Researcher: An aspartate on a helix, right beside a leucine, marks this site on a CASTOR ACT domain-containing protein from Campylobacterales. The binder is a nanobody.

Target sequence: MNLKLCNETFIIKRVDKNLKINLNNNIFCIVNEFDCLSLIEFASEHNTDKLKFRAFYIDNIFDFSQSGVLFEVLKPLKENNISVLVISAFSRDYIFVNELDYENAKNILKV

Starting nanobody: QVQLVESGGGLVQAGGSLRLSCTASGYTGTFLQMAWYRQAPGKERELVAAITAGGNTKYADSVKGRFTISRDNTKNTVSLQMDSLKPEDTAVYYCNAIPWRPGSVTLEDFWGQGTQVTVSS

The predicted pose of the binder on its target:
Amino acid sequence: MNLKLCNETFIIKRVDKNLKINLNNNIFCIVNEFDCLSLIEFASEHNTDKLKFRAFYIDNIFDFSQSGVLFEVLKPLKENNISVLVISAFSRDYIFVNELDYENAKNILKV
Amino acid sequence: QVQLVESGGGLVQAGGSLRLSCTASGYTGTFLQMAWYRQAPGKERELVAAITAGGNTKYADSVKGRFTISRDNTKNTVSLQMDSLKPEDTAVYYCNAIPWRPGSVTLEDFWGQGTQVTVSS
Repeated sequence: MNLKLCNETFIIKRVDKNLKINLNNNIFCIVNEFDCLSLIEFASEHNTDKLKFRAFYIDNIFDFSQSGVLFEVLKPLKENNISVLVISAFSRDYIFVNELDYENAKNILKV
Repeated sequence: QVQLVESGGGLVQAGGSLRLSCTASGYTGTFLQMAWYRQAPGKERELVAAITAGGNTKYADSVKGRFTISRDNTKNTVSLQMDSLKPEDTAVYYCNAIPWRPGSVTLEDFWGQGTQVTVSS
């Protein structure tokens, strides 16, 4: 398993379902939920949100049957009370943590 | 719903100590982060200290070495031990908690009503 680090810092926000959003370089992910849009964006100096996230990722290119790999990452984080958000995309699984937990998470995962 | 109840504020002389406490009710999970903010008259609200469920902390530069944040995840309580208090620490202190549930994303946080801390010369 090859666990890698994102250099970027992210914010996560909920926006109105009717808001028109143009996909651009600042948007990492949009989830169209039943009652809202959930956005993951790259953080910038204009973001005044209190909560920022850092991320790890696992390359999953063309192997959707590897069910145990993500668990091997998530189990030690859960055991150490590190809250996570996971986005499983076509190429990678992304694991987001509170930026305050990032260094502890790196130590736990030995990365 | 979620209610944050603060206690421990008051009047204290410079160099003294206070311990603030905040207990959250109405939430069955573990909060992603709990924190203390403060707001002095005529100033913007500022972060004083934050602590994650895993125990990782952040402090404002102005309070490092004097204040200690801690939490009890089983009681959903966050505390702020404030030592070596200065008149500049005079403010209303607010408890903040950010919920987290597996499989959900939320950025809505909860706030207490605030407790006054006054540090006299």

How do they meet?

Modeller: Every structure and binding effect here is computed, with nothing measured. The aspartate is target D101, which hydrogen-bonds to T52 and N56 in the binder's CDR2, while binder K58 rests against target L100. In CDR1, binder Q33 hydrogen-bonds to target N98. CDR3 covers target I12, L51 and S83 to L85, and its E108 forms a salt bridge with target R14.

Researcher: In the binder, G54 shares a backbone hydrogen bond with target N81, W100 lies along target S83 to L85, V105 touches target L85, and D109 has no regular partner. Would it bind better or worse after G54T, W100I, V105W and D109N?

Modeller: Far worse, by prediction, so the starting design remains the parent for the next round. The variant has no reliable placement on the target. Removing one large ring and adding another may spoil the fit around target L85, but no single mutation can be blamed.

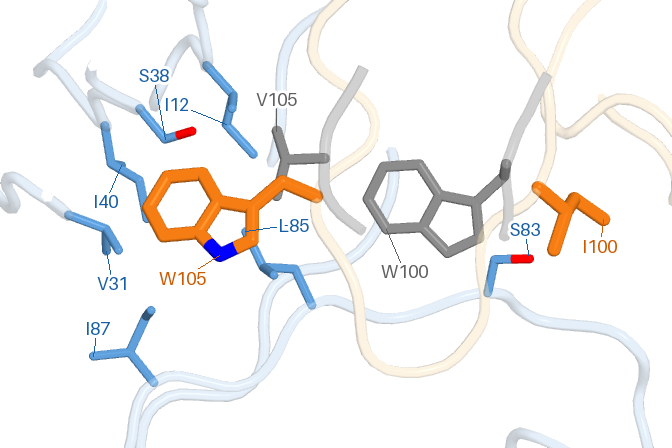
Binder V105W and W100I near target I12, S83 and L85, with old side chains gray, new ones orange and target residues blue. Each close-up shows one of several predicted models, with close polar atoms joined by dashes; the text follows the consensus of the predictions, so the two can differ.

Researcher: Can you tell me whether T52I, W100Y and L107Q together improve or worsen binding? Binder T52 sits against target N98, L100 and D101, W100 against target S83 to L85, and L107 against target I12.

Modeller: They are predicted to worsen it greatly, and the parent stays. The complex is too uncertain to read contacts from. Isoleucine lacks the hydroxyl that bonds to target D101, which could contribute, as could the more polar CDR3.

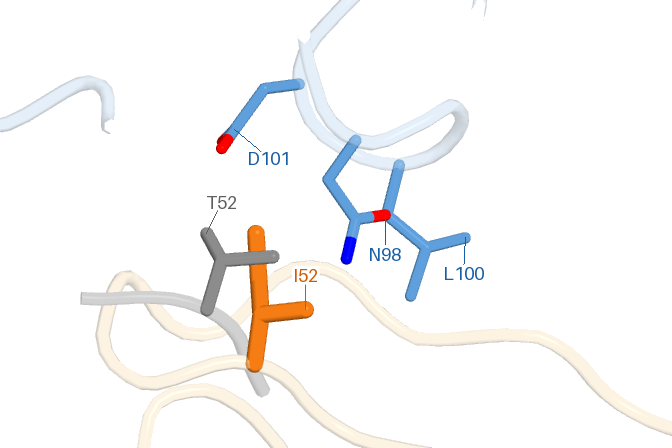
Binder T52I beside target N98, L100 and D101.

Researcher: D109E lengthens a CDR3 residue with no lasting target contact. My claim is that variant and parent bind about equally. True or false?

Modeller: True, as modelled, so the mutation is not kept. Binder E109 makes a salt bridge with target K50, while the one between binder E108 and target R14 disappears. The two changes may cancel.

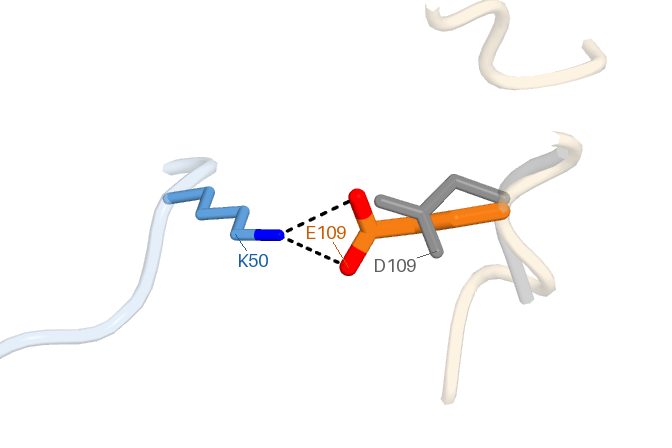
Binder D109E with target K50.

Researcher: Binder A53 grazes target N81, N56 bonds to target D101, and L107 touches target I12. What are A53E, N56S and L107Y likely to do to binding?

Modeller: Enhance it, the prediction says, and this becomes the parent. Binder E53 leans on target N81 and hydrogen-bonds to target S83. Binder S56 nestles against target L100 and D101, bonding to the leucine's backbone and to the aspartate. Binder Y107 meets target L51, and binder I98 and W111 reach target K50, though E108 loses its salt bridge. The added contacts plausibly outweigh that loss, but the credit belongs to the set.

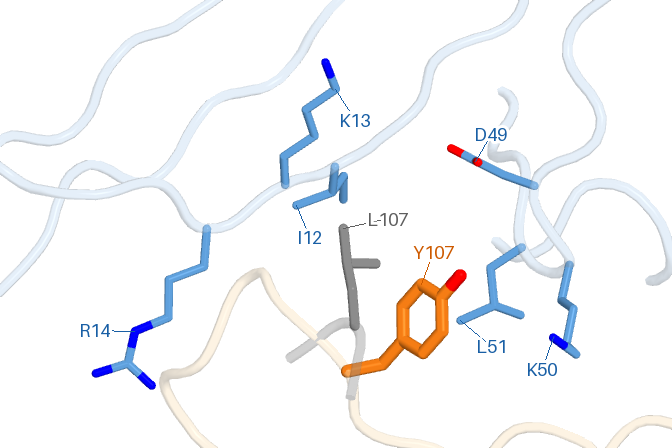
Binder L107Y among target I12, R14, K50 and L51.

Researcher: Does combining A50W, E53N and T106W favour binding or disfavour it? Binder A50 only brushes target L100, as T106 does target R14, and E53 engages target N81 and S83.

Modeller: It strongly disfavours predicted binding, and the parent is unchanged. No convincing arrangement emerges. A light contact need not mean spare room, so either tryptophan might crowd the interface.

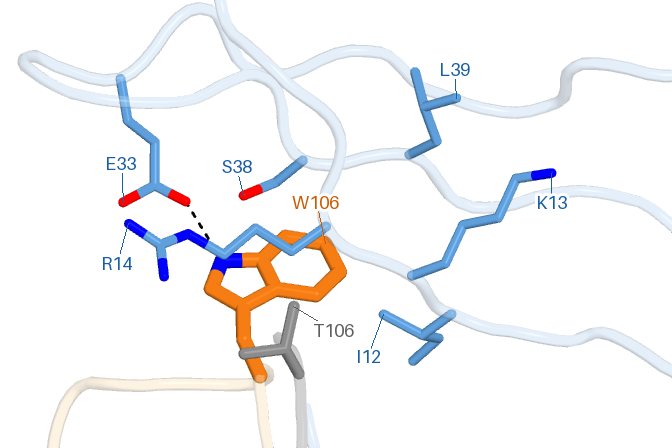
Binder T106W near target R14, E33 and S38.

Researcher: Would binding be better or worse after E53L, S56K, W100Y and Y107V? Binder E53 bonds to target S83, and S56 to target L100 and D101. Binder W100 covers target F53 and S83 to L85, and Y107 touches target L51.

Modeller: Much worse, in the computation, so none is carried forward. The binder's position becomes uncertain. Lysine might seem to suit target D101, but it may be too long to replace serine's close hydrogen bonds, and the other mutations disturb contacts too.

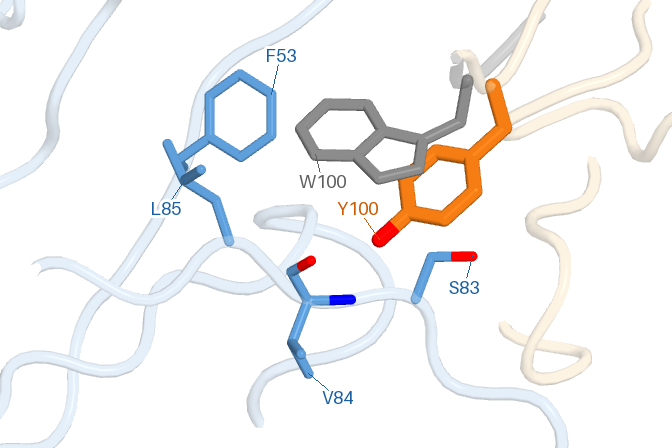
Binder W100Y by target F53, V84 and L85, with the variant laid onto the parent's pose.

Researcher: In this parent, binder D109 pairs with target K50, E53 contacts target N81 and S83, and G54 bonds to the backbone of target N81. Do E53F, G54F and D109L improve or worsen binding?

Modeller: They are expected to worsen it sharply, and the parent stands. There is no trustworthy complex to inspect. The new side chains cannot supply the hydrogen bond to target S83 or the salt bridge, and adjacent phenylalanines may overfill the space at CDR2.

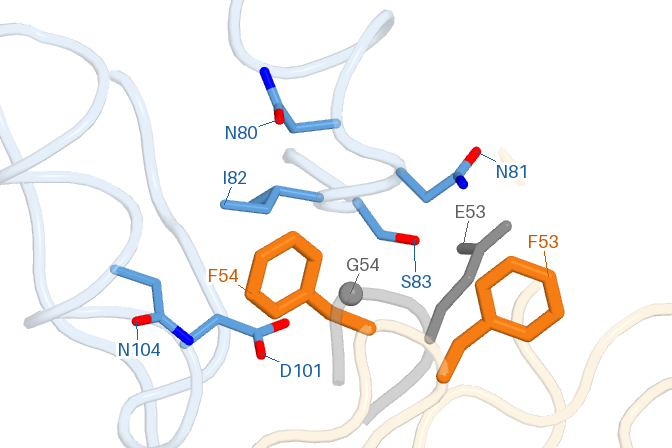
Binder G54F and E53F near target N81, S83 and D101.

Researcher: Binder T52 touches target L100 and bonds to target D101, I98 touches target K50 and L51, and Y107 also meets that leucine. I claim a variant with T52P, I98L and Y107G binds about as well as the parent. True or false?

Modeller: False; it is predicted to bind worse and is dropped. Binder P52 and L98 keep the old packing partners, but G107 loses contact, and neither P52 nor S56 bonds to target D101. New contacts, including a bond from the binder's G54 backbone to that aspartate, apparently fail to offset those losses.

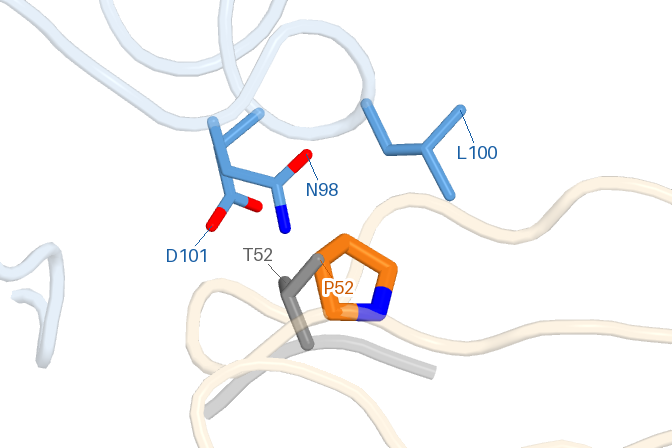
Binder T52P against target N98, L100 and D101.

Researcher: What's G54A alone likely to do? That glycine has the backbone bond to target N81.

Modeller: Likely enhance binding, as computed, and it gives the new parent. Binder A54 fits against target N81. A methyl group may fill a small gap or steady the loop. Threonine and phenylalanine could be too large here, although both come with other mutations.

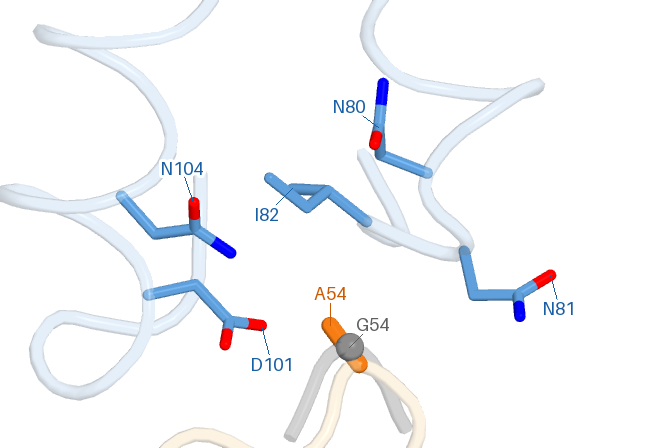
Binder G54A beside target N80, N81 and I82.

Researcher: Binder S56 bonds to target D101 and the backbone of target L100. Does the reversion S56N favour binding or disfavour it?

Modeller: Neither, it seems from the prediction, so serine stays. Asparagine keeps only the bond to target D101, which suggests that this bond matters more than serine's extra contacts.

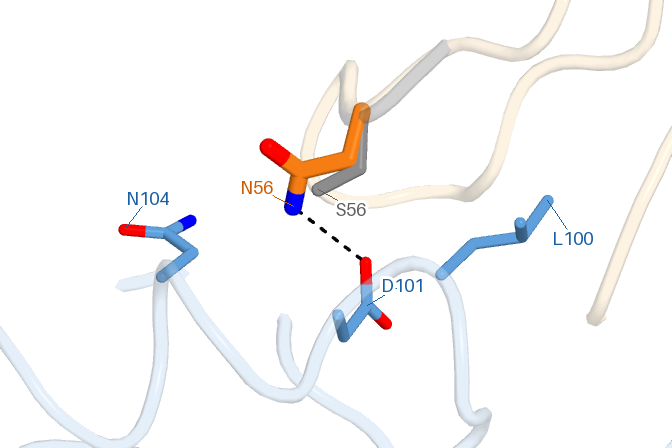
Binder S56N with target L100, D101 and N104.

Researcher: In CDR3, P102 touches target I12. Would the nanobody bind better or worse after P102F?

Modeller: Neither; predicted binding is similar, and proline is retained. Binder F102 lies against target L85 instead, apparently trading one hydrophobic contact for another.

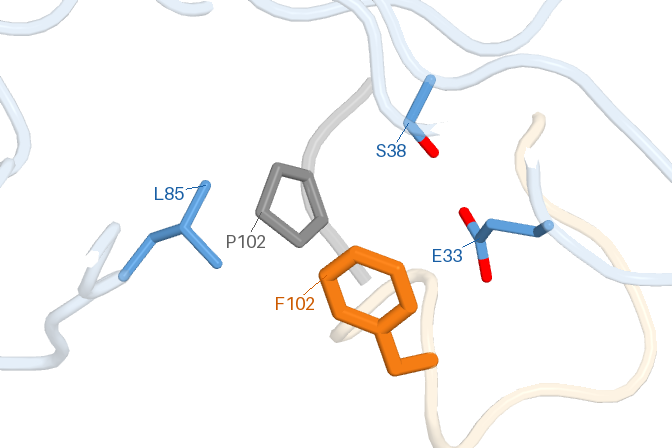
Binder P102F near target E33, S38 and L85, with the parent laid onto the new pose.

Researcher: Can you tell me whether S56V, K58R and Y107R improve or worsen binding? Binder S56 bonds to target L100 and D101, K58 rests on target L100, and Y107 now just skims target K50.

Modeller: They worsen modelled binding by a wide margin and are discarded. No dependable binding geometry appears. Valine's side chain cannot hydrogen-bond to target D101, a plausible cost, but the arginines may contribute.

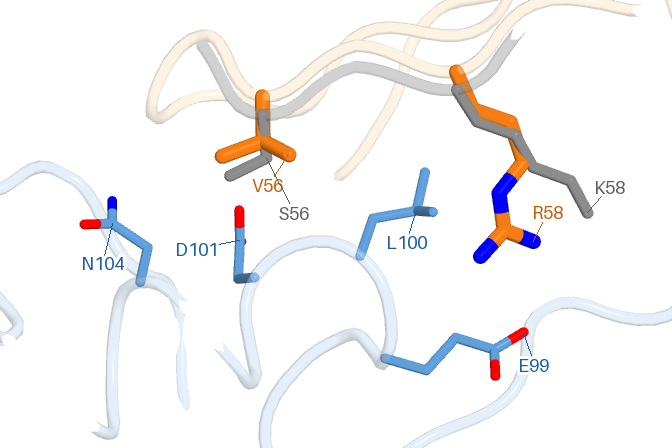
Binder S56V and K58R by target E99, L100 and D101.

Researcher: Binder A54 sits against target N81, while G103 and S104 have no consistent partners. Suppose I claim that A54K, G103S and S104W leave binding about equal. True or false?

Modeller: False; the variant is predicted to bind far worse, so the parent holds. Its placement is unresolved. Lysine would fit the idea of limited room at binder position 54, though the tryptophan could also disrupt CDR3.

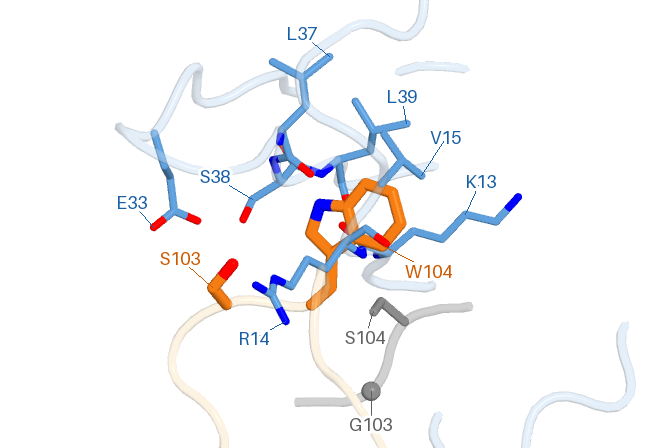
Binder S104W and G103S near target R14, E33 and L37, with the variant laid onto the parent's pose.

Researcher: What's G103S likely to do by itself, given that the glycine makes no stable contact?

Modeller: Likely nothing to computed binding, and it is not adopted. Serine finds no partner either. That points toward A54K, S104W or the combination as the trouble in the previous round.

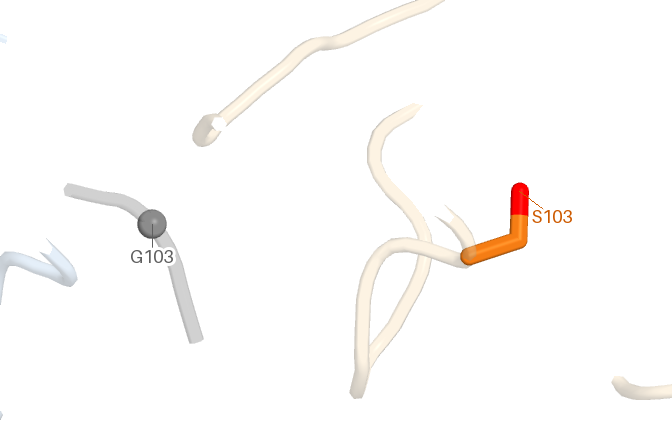
Binder G103S, with the parent laid onto the new pose and no target residue near enough to draw.

Researcher: Binder V105 now makes only glancing contact with target K13. Does V105I favour binding or disfavour it?

Modeller: Neither, by prediction, so valine remains. Binder I105 settles against target I12 and L85. The contacts don't explain why that packing brings no gain.

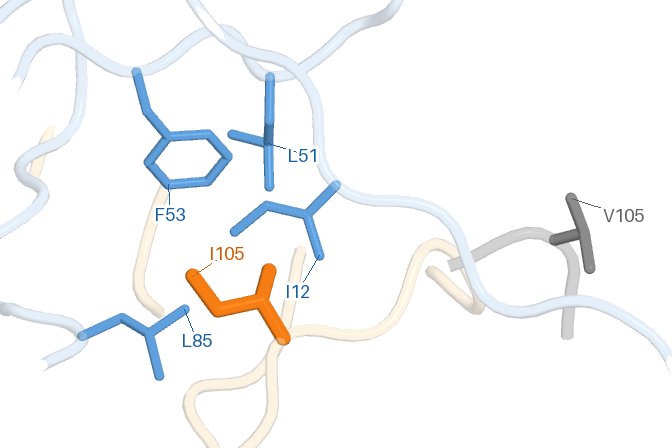
Binder V105I near target I12, F53 and L85, with the parent laid onto the new pose.

Researcher: Binder S56 bonds to target L100 and D101, G103 is free, and D109 pairs with target K50. Better or worse after S56V, G103A and D109N?

Modeller: Far worse, as modelled, and the parent is kept. Binder V56 touches target L100 without either hydrogen bond, and A103 and N109 have no firm partners. Binder I98 and W111 also leave target K50, and Q33 leaves target L51, though L32 gains target F53. Losing polar anchors in both CDR2 and CDR3 probably explains the drop.

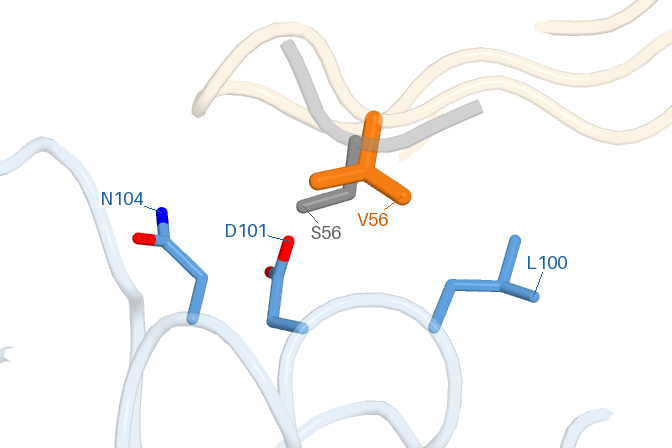
Binder S56V facing target L100, D101 and N104.

Researcher: Do E53A, S56N, P99R and E108D improve or worsen binding? Binder E53 contacts target N81 and S83, S56 holds target L100 and D101, and neither P99 nor E108 has a steady partner.

Modeller: They improve predicted binding, making this the parent. Binder A53 merely grazes target N81, N56 keeps a bond to target D101, and R99 has no settled contact. Binder D108 forms a salt bridge with target R14, S104 bonds to target E33, and W100 gains target I12 and F53, while some packing at target K50 and L51 goes. CDR3 may be seated better, but no mutation can be singled out.

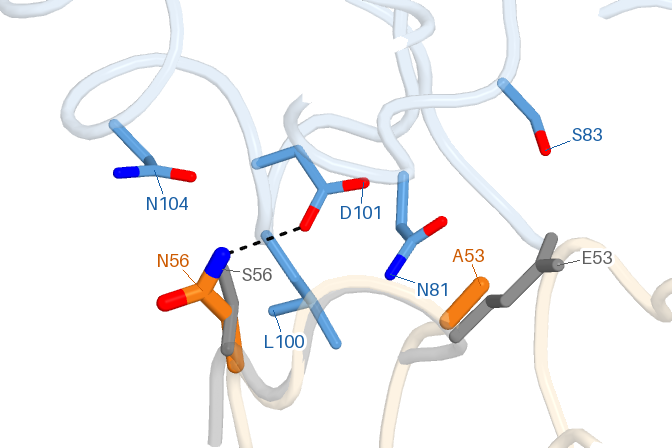
Binder S56N and E53A near target N81, S83, L100 and D101.

Researcher: Binder W100 now covers target I12, F53, V84 and L85 and bonds to the backbone of that valine. I claim W100F binds about equally. True or false?

Modeller: True, in the prediction, so tryptophan stays. Binder F100 covers target F53 and S83 to L85 without the hydrogen bond, and binder V105 shifts from target L85 to target S38 and I40. A nonpolar ring may be enough. Tyrosine and isoleucine appear here only in poorly performing combinations, so their own effects are unknown.

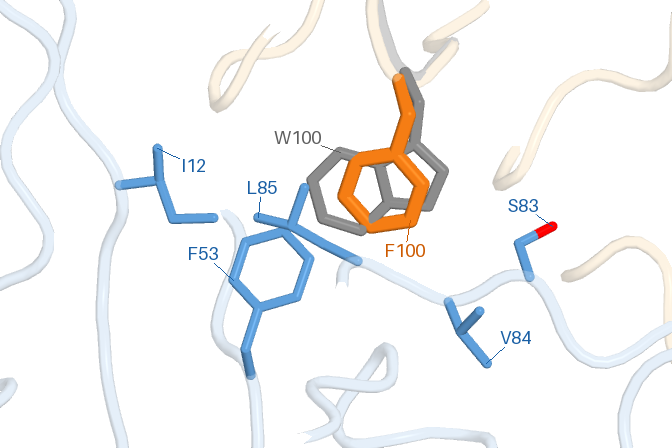
Binder W100F against target I12, F53, V84 and L85.

Researcher: Which design comes out best overall?

Modeller: The parent from round seventeen, predicted to bind far better than the start. It carries G54A, P99R, L107Y and E108D, with positions 53 and 56 back at their original residues.

Final nanobody: QVQLVESGGGLVQAGGSLRLSCTASGYTGTFLQMAWYRQAPGKERELVAAITAAGNTKYADSVKGRFTISRDNTKNTVSLQMDSLKPEDTAVYYCNAIRWRPGSVTYDDFWGQGTQVTVSS

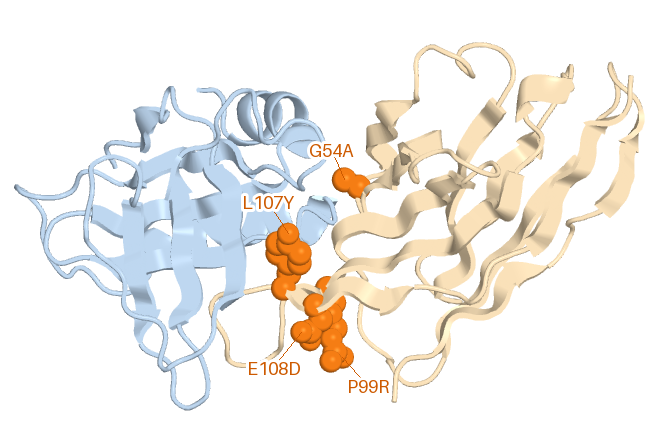
The whole final complex, with the target pale blue, the binder pale orange and side chains that differ from the start as orange spheres.

Researcher: What does this target want from a binder?

Modeller: In CDR2, the predictions favour compact hydrogen-bond donors facing target D101: threonine at 52, and asparagine or serine at 56. Alanine at binder position 54, against target N81, is the only gain traced to a single mutation. Binder Q33 and K58 flank these, on target N98 and L100.

In CDR3, they favour tryptophan or phenylalanine at 100, over target F53, V84 and L85, and valine or isoleucine at 105. The best design also lays binder Y107 across target I12, L51 and F53, with binder D108 and S104 meeting target R14 and E33 respectively.

They disfavour combinations that put bulk at binder position 54, strip the donors to target D101, or push tryptophan into positions 50 or 104 to 106. Those warnings rest on grouped mutations, so each is less certain on its own.